# Side-chain replacements in a minibinder against a DUF1874 domain-containing protein

The binder covers a patch of a DUF1874 domain-containing protein formed mainly by two β-strands and the short loop between them. Strands of the 73-residue minibinder pair with these target strands through backbone hydrogen bonds.

Target sequence: MKKINDDKINKMPIALFNGTVATTNGIYQISNITIEEAKALIQEHSYISAIGHEATAQAMSDLLGVGVEMNRIQFFQEVGQKAIVLKLNVRPPEGVILTREEIEKVGYSFKLMERLQ

Starting binder: GRIIVTSELNGEEQEQEVESGDWFTVTDSNGNTVRVKITLLDEDDEDDPTFIIKFQNDNDGGTPPPLDFYPRR

All structures and binding changes here come from a computational model of the interface, and none is measured. Each step is compared with the working design, the best sequence up to that point. Replacements are always in the binder, and target residues are identified as such.

## Step 1: Phe55→Asn

Phe55, in binder strand 5, rests against target Ala22 and Tyr28 and pairs its backbone with target Gly26. The predicted effect is negative, so Phe55 stays. Asn55 keeps the pairing, touches target Asn25 and hydrogen-bonds to the backbone of target Ala22, Thr24 and Gly26. These polar contacts apparently do not make up for the aromatic ring.

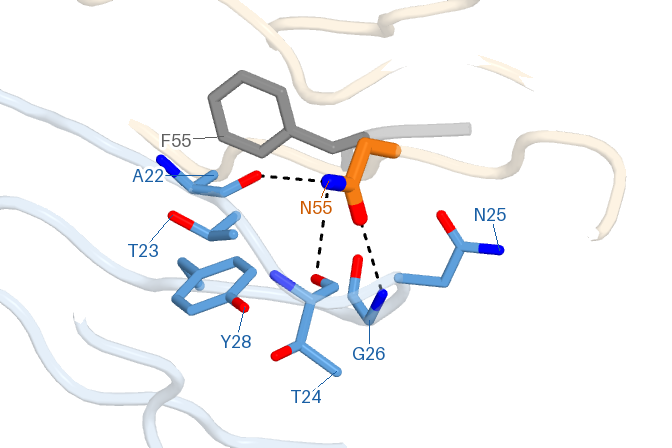
Phe55→Asn, with the old side chain in gray, the new one in orange and target residues, including Ala22, Gly26 and Tyr28, in blue. In every panel, a dashed line is a polar contact in that particular model; the discussion ignores those that don't recur across predictions.

## Step 2: Ile53→Tyr/Lys54→Gln/Thr63→Val

In strand 5, Ile53 pairs with target Tyr28 and contacts target Ile30, while Lys54 lies against target Ile27. Loop residue Thr63 grazes target Thr23 and Gln74. Computed binding is about level, and the set is dropped. Tyr53 adds packing against target Ala22 and Tyr28, Gln54 keeps target Ile27, and Val63 meets target Thr23. Phe55 shifts from target Tyr28 toward the target loop, so gains and losses may cancel.

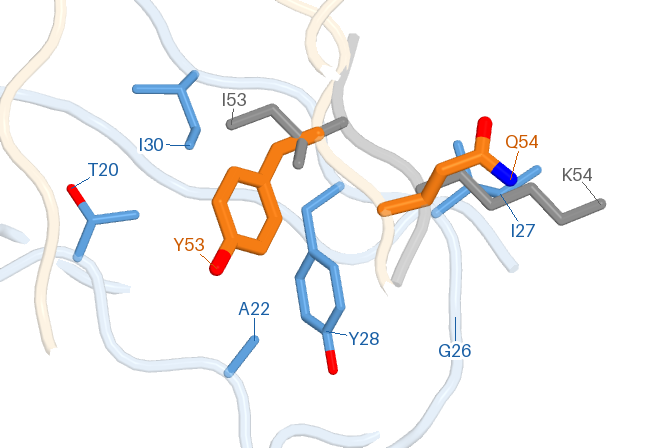
Ile53→Tyr/Lys54→Gln beside target Ala22, Ile27, Tyr28 and Ile30.

## Step 3: Pro49→Ala/Lys54→Ala/Leu67→Pro

Loop residue Pro49 skims target Ile30 to Asn32, Lys54 contacts target Ile27, and Leu67 in strand 6 pairs with target Thr20. The calculation strongly disfavors the combination, which is discarded. The backbone bond to target Thr20 disappears, Ala54 hardly reaches the target, and Phe69 leaves target Thr20 and Ile30. Proline lacks an amide hydrogen and plausibly disrupts the strand, although this step does not isolate it.

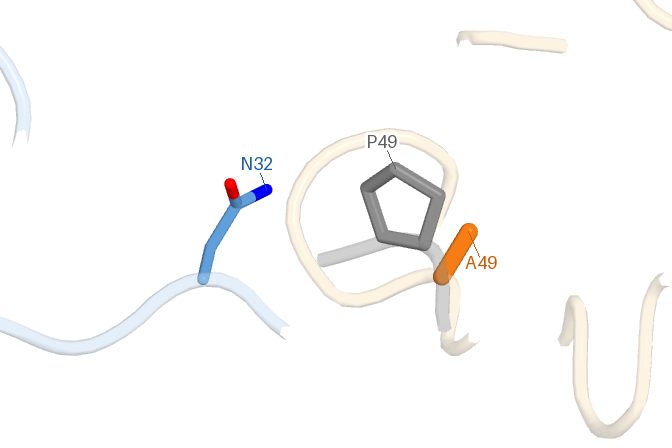
Pro49→Ala near target Asn32.

## Step 4: Ile53→Leu

Ile53 bonds to the backbone of target Tyr28, and its side chain meets target Ile30. Computed binding goes up, and Leu53 enters the working design. Leucine keeps both contacts and also packs against target Tyr28. Phe55 moves from that tyrosine to target Thr23 and Thr24, and Pro64 settles on target Thr23. Tyr53 also reached target Tyr28 in step 2 without a net gain, so leucine's shape may matter beyond that contact.

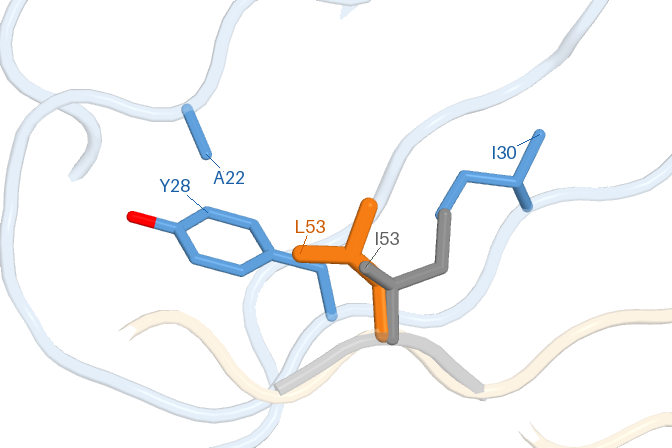
Ile53→Leu among target Ala22, Tyr28 and Ile30.

## Step 5: Pro65→Val

Pro65, in strand 6, only brushes target Thr20. The predicted effect is neutral, and the working design is unchanged. Valine supplies an amide hydrogen, and its backbone pairs with target Ala22, while Pro64 gains target Gln74. Packing lost at Leu53, Phe55 and Pro66 may offset this.

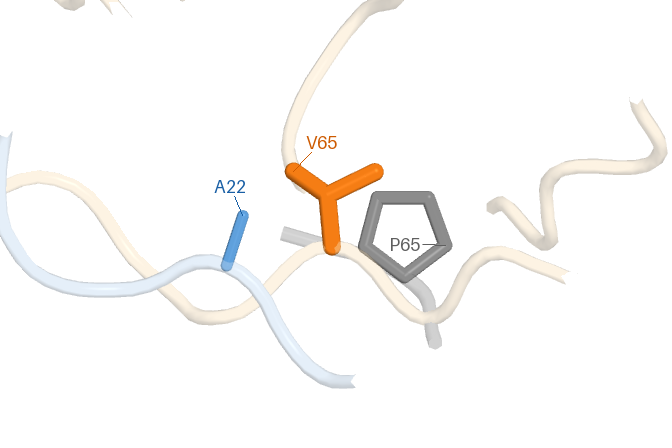
Pro65→Val next to target Ala22.

## Step 6: Thr63→Gln

Thr63 makes marginal contact with target Gln74 from a loop. The calculation shows no clear preference, so threonine remains. Gln63 lies against target Gln74, and binder Asp68 forms a salt bridge with target Lys87. Such polar contacts may do little more than replace interactions with water.

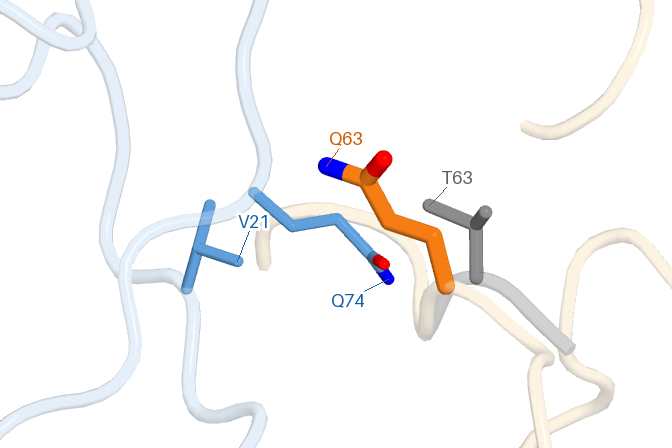
Thr63→Gln with target Val21 and Gln74.

## Step 7: Gln56→Glu

Gln56, in strand 5, lightly touches target Asn25. The replacement is expected to reduce affinity and is left out. Glu56 touches the same residue just as lightly, while contacts shift elsewhere, including a new salt bridge from binder Glu8 to target Arg91. The added charge may be unwelcome, but the contacts do not explain the loss.

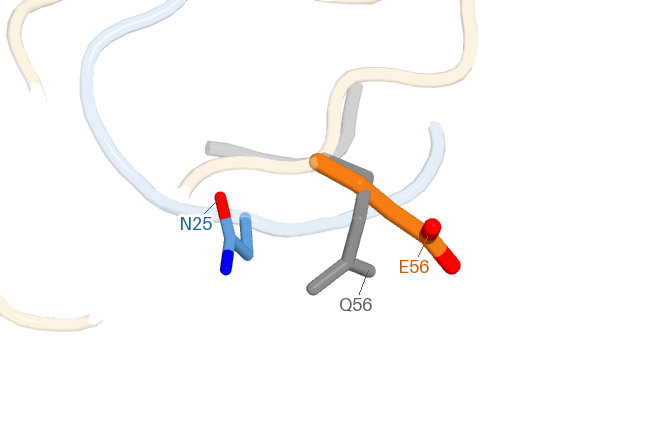
Gln56→Glu beside target Asn25.

## Step 8: Pro49→Gln

Pro49 sits at the fringe of target Ile30, Ser31 and Asn32. Computed binding holds steady, and proline is retained. Glutamine stays equally peripheral, which suggests that this side chain matters little. The bridge from Asp68 to target Lys87 appears again without evident benefit.

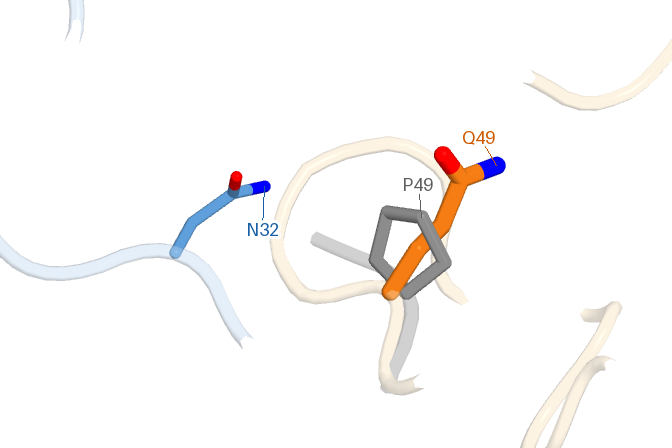
Pro49→Gln near target Asn32.

## Step 9: Thr50→Ile

Thr50, just before strand 5, leans on target Gln29. Predicted affinity is essentially unchanged, so Thr50 stays. Isoleucine makes the same contact, and the Asp68 bridge recurs. Either β-branched side chain seems adequate here.

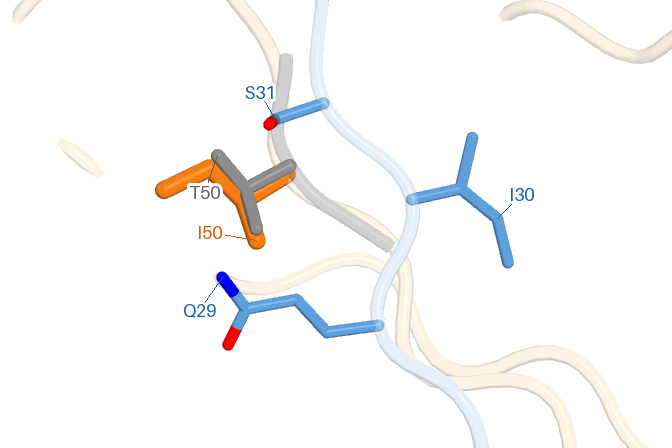
Thr50→Ile alongside target Gln29, Ile30 and Ser31.

## Step 10: Pro65→Val/Pro66→Ile/Arg72→Val

In strand 6, Pro65 grazes target Thr20 and Pro66 covers target Gly19 and Val21. Arg72, near the C-terminus, has no lasting target contact. The predicted effect is positive, and all three replacements join the working design.

Val65 pairs with target Ala22 and Pro64 gains target Gln74. Ile66 only skims the target, and Val72 makes no stable contact. Removing both prolines may allow a more regular strand, and Leu53 and Phe55 keep the packing they lost in step 5. Since Pro65→Val alone was neutral, no single replacement can take the credit.

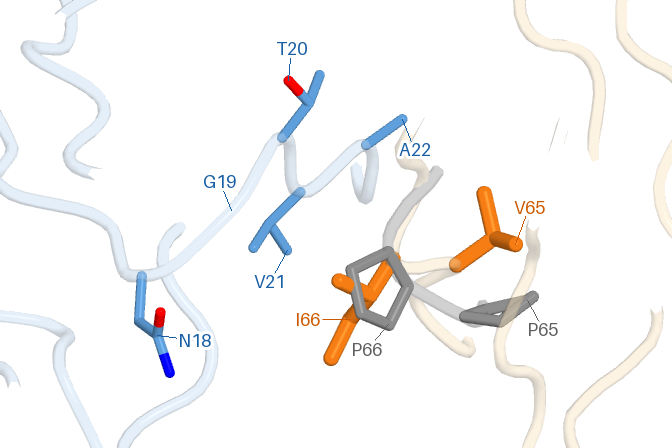
Pro65→Val/Pro66→Ile along target Asn18 to Ala22.

## Step 11: Ile66→Leu

Ile66 loosely contacts target Asn18, Thr20 and Val21. Leucine is neither favored nor disfavored by the calculation, and isoleucine is kept. Leu66 fits more closely against target Gly19 and Thr20, so closer packing here seems to add little.

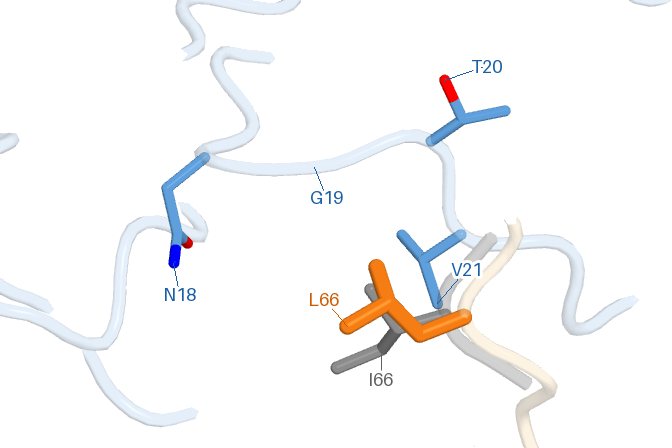
Ile66→Leu with target Asn18, Gly19, Thr20 and Val21.

## Step 12: Gln56→Glu/Pro64→Ser/Leu67→Pro

Gln56 brushes target Asn25, loop residue Pro64 rests on target Thr23 and Gln74, and Leu67 pairs with target Thr20. Computed binding goes down sharply, and none of the three is kept. Pro67 loses stable contact and the pairing shifts: Ser64 takes target Ala22 from Val65, and Ile66 takes target Thr20. Proline at position 67 is a likely cause, as in step 3, but Glu56 is disfavored on its own and Ser64 may also contribute.

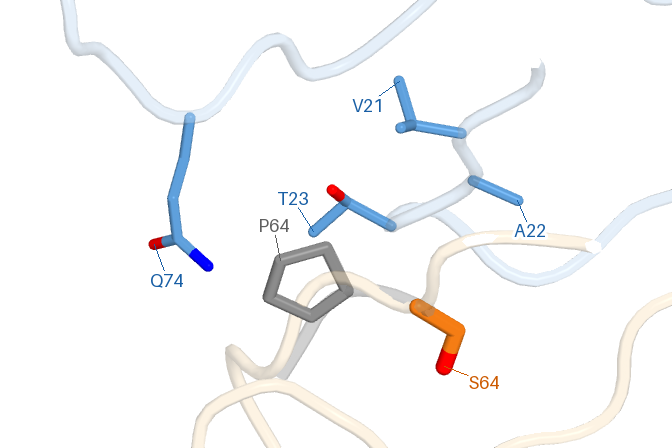
Pro64→Ser near target Ala22, Thr23 and Gln74.

## Step 13: Asp68→Glu

In the working design, Asp68 of strand 6 forms a salt bridge with target Lys87. The predicted effect is negligible, so aspartate remains. Glutamate preserves the bridge, probably because the flexible lysine accommodates either length.

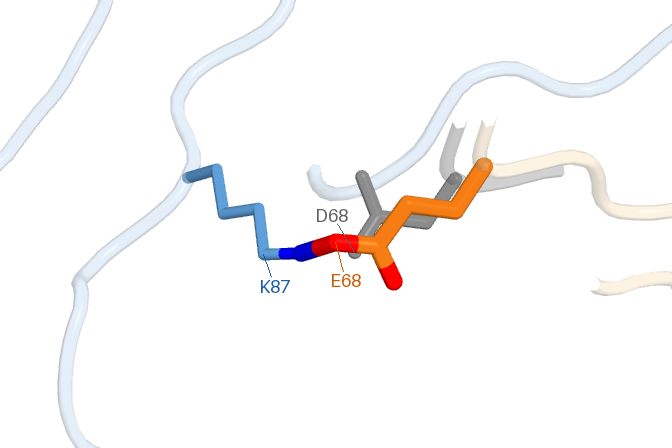
Asp68→Glu with target Lys87.

## Step 14: Lys54→Ala

Lys54 extends from strand 5 across target Ile27. Affinity is expected to stay about the same, and lysine is retained. Alanine only just reaches target Gly26 and Ile27, so this packing looks dispensable. It is therefore an unlikely sole cause of the large drop in step 3.

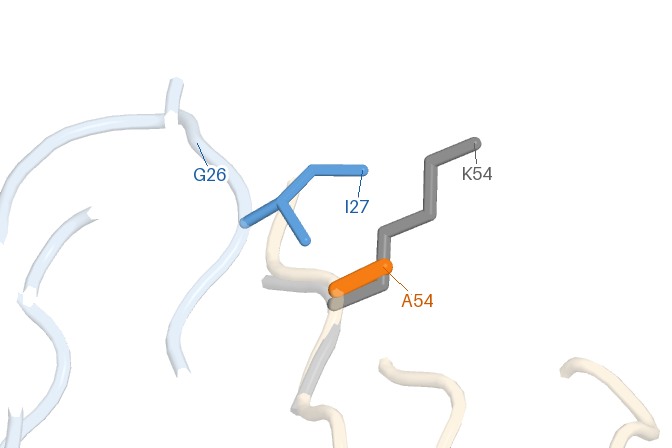
Lys54→Ala beside target Gly26 and Ile27.

## Step 15: Leu53→Ile

Leu53 lies against target Tyr28 and Ile30. The reversal is disfavored by the calculation, and leucine stays. Isoleucine keeps the backbone bond but loses the packing against target Tyr28, and Thr50 loses target Ser31. This mirrors step 4 and suggests that branching farther from the backbone suits the site.

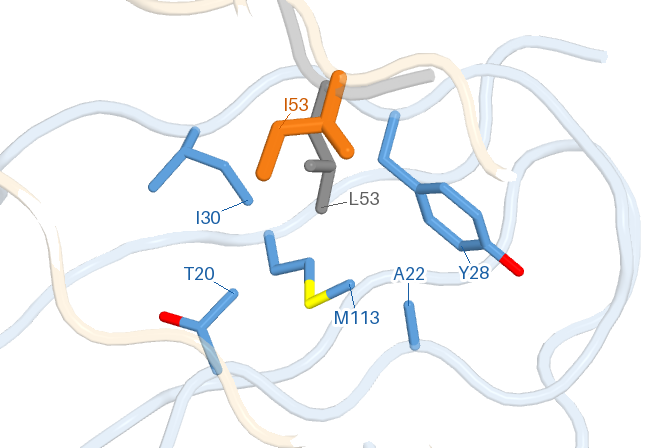
Leu53→Ile among target Thr20, Ala22, Tyr28, Ile30 and Met113.

## Step 16: Phe55→Ala

Phe55 now covers target Ala22, Thr23 and Thr24. The predicted effect is strongly negative, so phenylalanine is kept. Alanine retains only the backbone pairing with target Gly26. Together with step 1, this points to the ring's broad nonpolar surface as an important contribution.

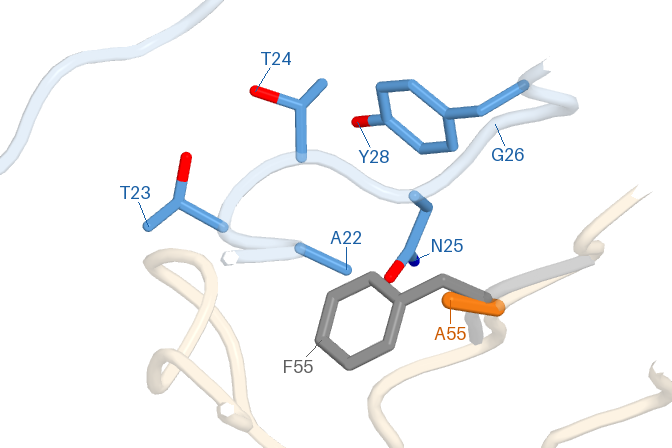
Phe55→Ala with target Ala22 to Gly26 and Tyr28.

## Step 17: Val18→Ile

Binder Val18, in strand 2, has no persistent contact with the target. Computed binding hardly moves, and valine remains. Isoleucine also sits away from the interface, which probably explains the result.

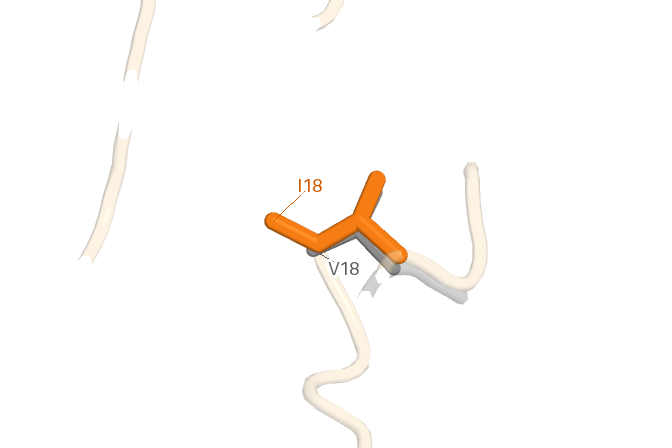
Val18→Ile, with no target residue close enough to draw.

## The final design

The best design carries Ile53→Leu/Pro65→Val/Pro66→Ile/Arg72→Val. The calculation strongly favors it over the start, and its interface is predicted with confidence.

Final binder: GRIIVTSELNGEEQEQEVESGDWFTVTDSNGNTVRVKITLLDEDDEDDPTFILKFQNDNDGGTPVILDFYPVR

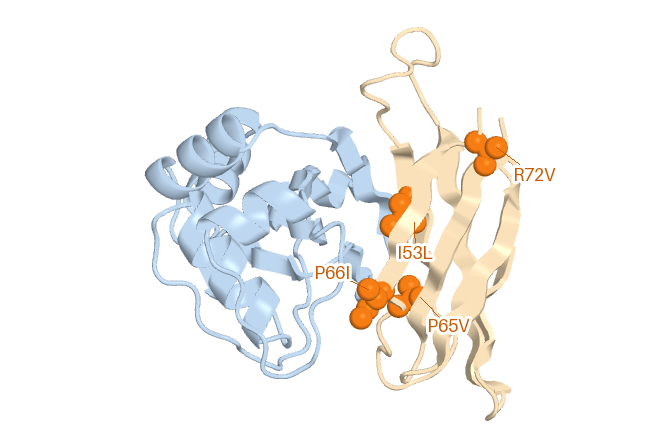
The final complex, with the target in pale blue, the binder in pale orange and side chains that differ from the start as orange spheres.

## What this target wants from a binder

The predictions favor backbone pairing along both target strands. Binder positions 51, 53 and 55 pair with target Ile30, Tyr28 and Gly26, while positions 65 and 67 pair with target Ala22 and Thr20. The clearest side-chain preferences are leucine at 53, against target Tyr28 and Ile30, and phenylalanine at 55, over target Ala22 to Thr24. Valine at 65 with isoleucine or leucine at 66 is favored over two prolines, though that gain is seen only alongside Val72.

Either acidic residue serves at 68, opposite target Lys87, and positions 49, 50, 54 and 63 tolerate the single replacements tried. The predictions argue against a small or polar residue at 55, glutamate at 56 and, on the evidence of combined replacements only, proline at 67.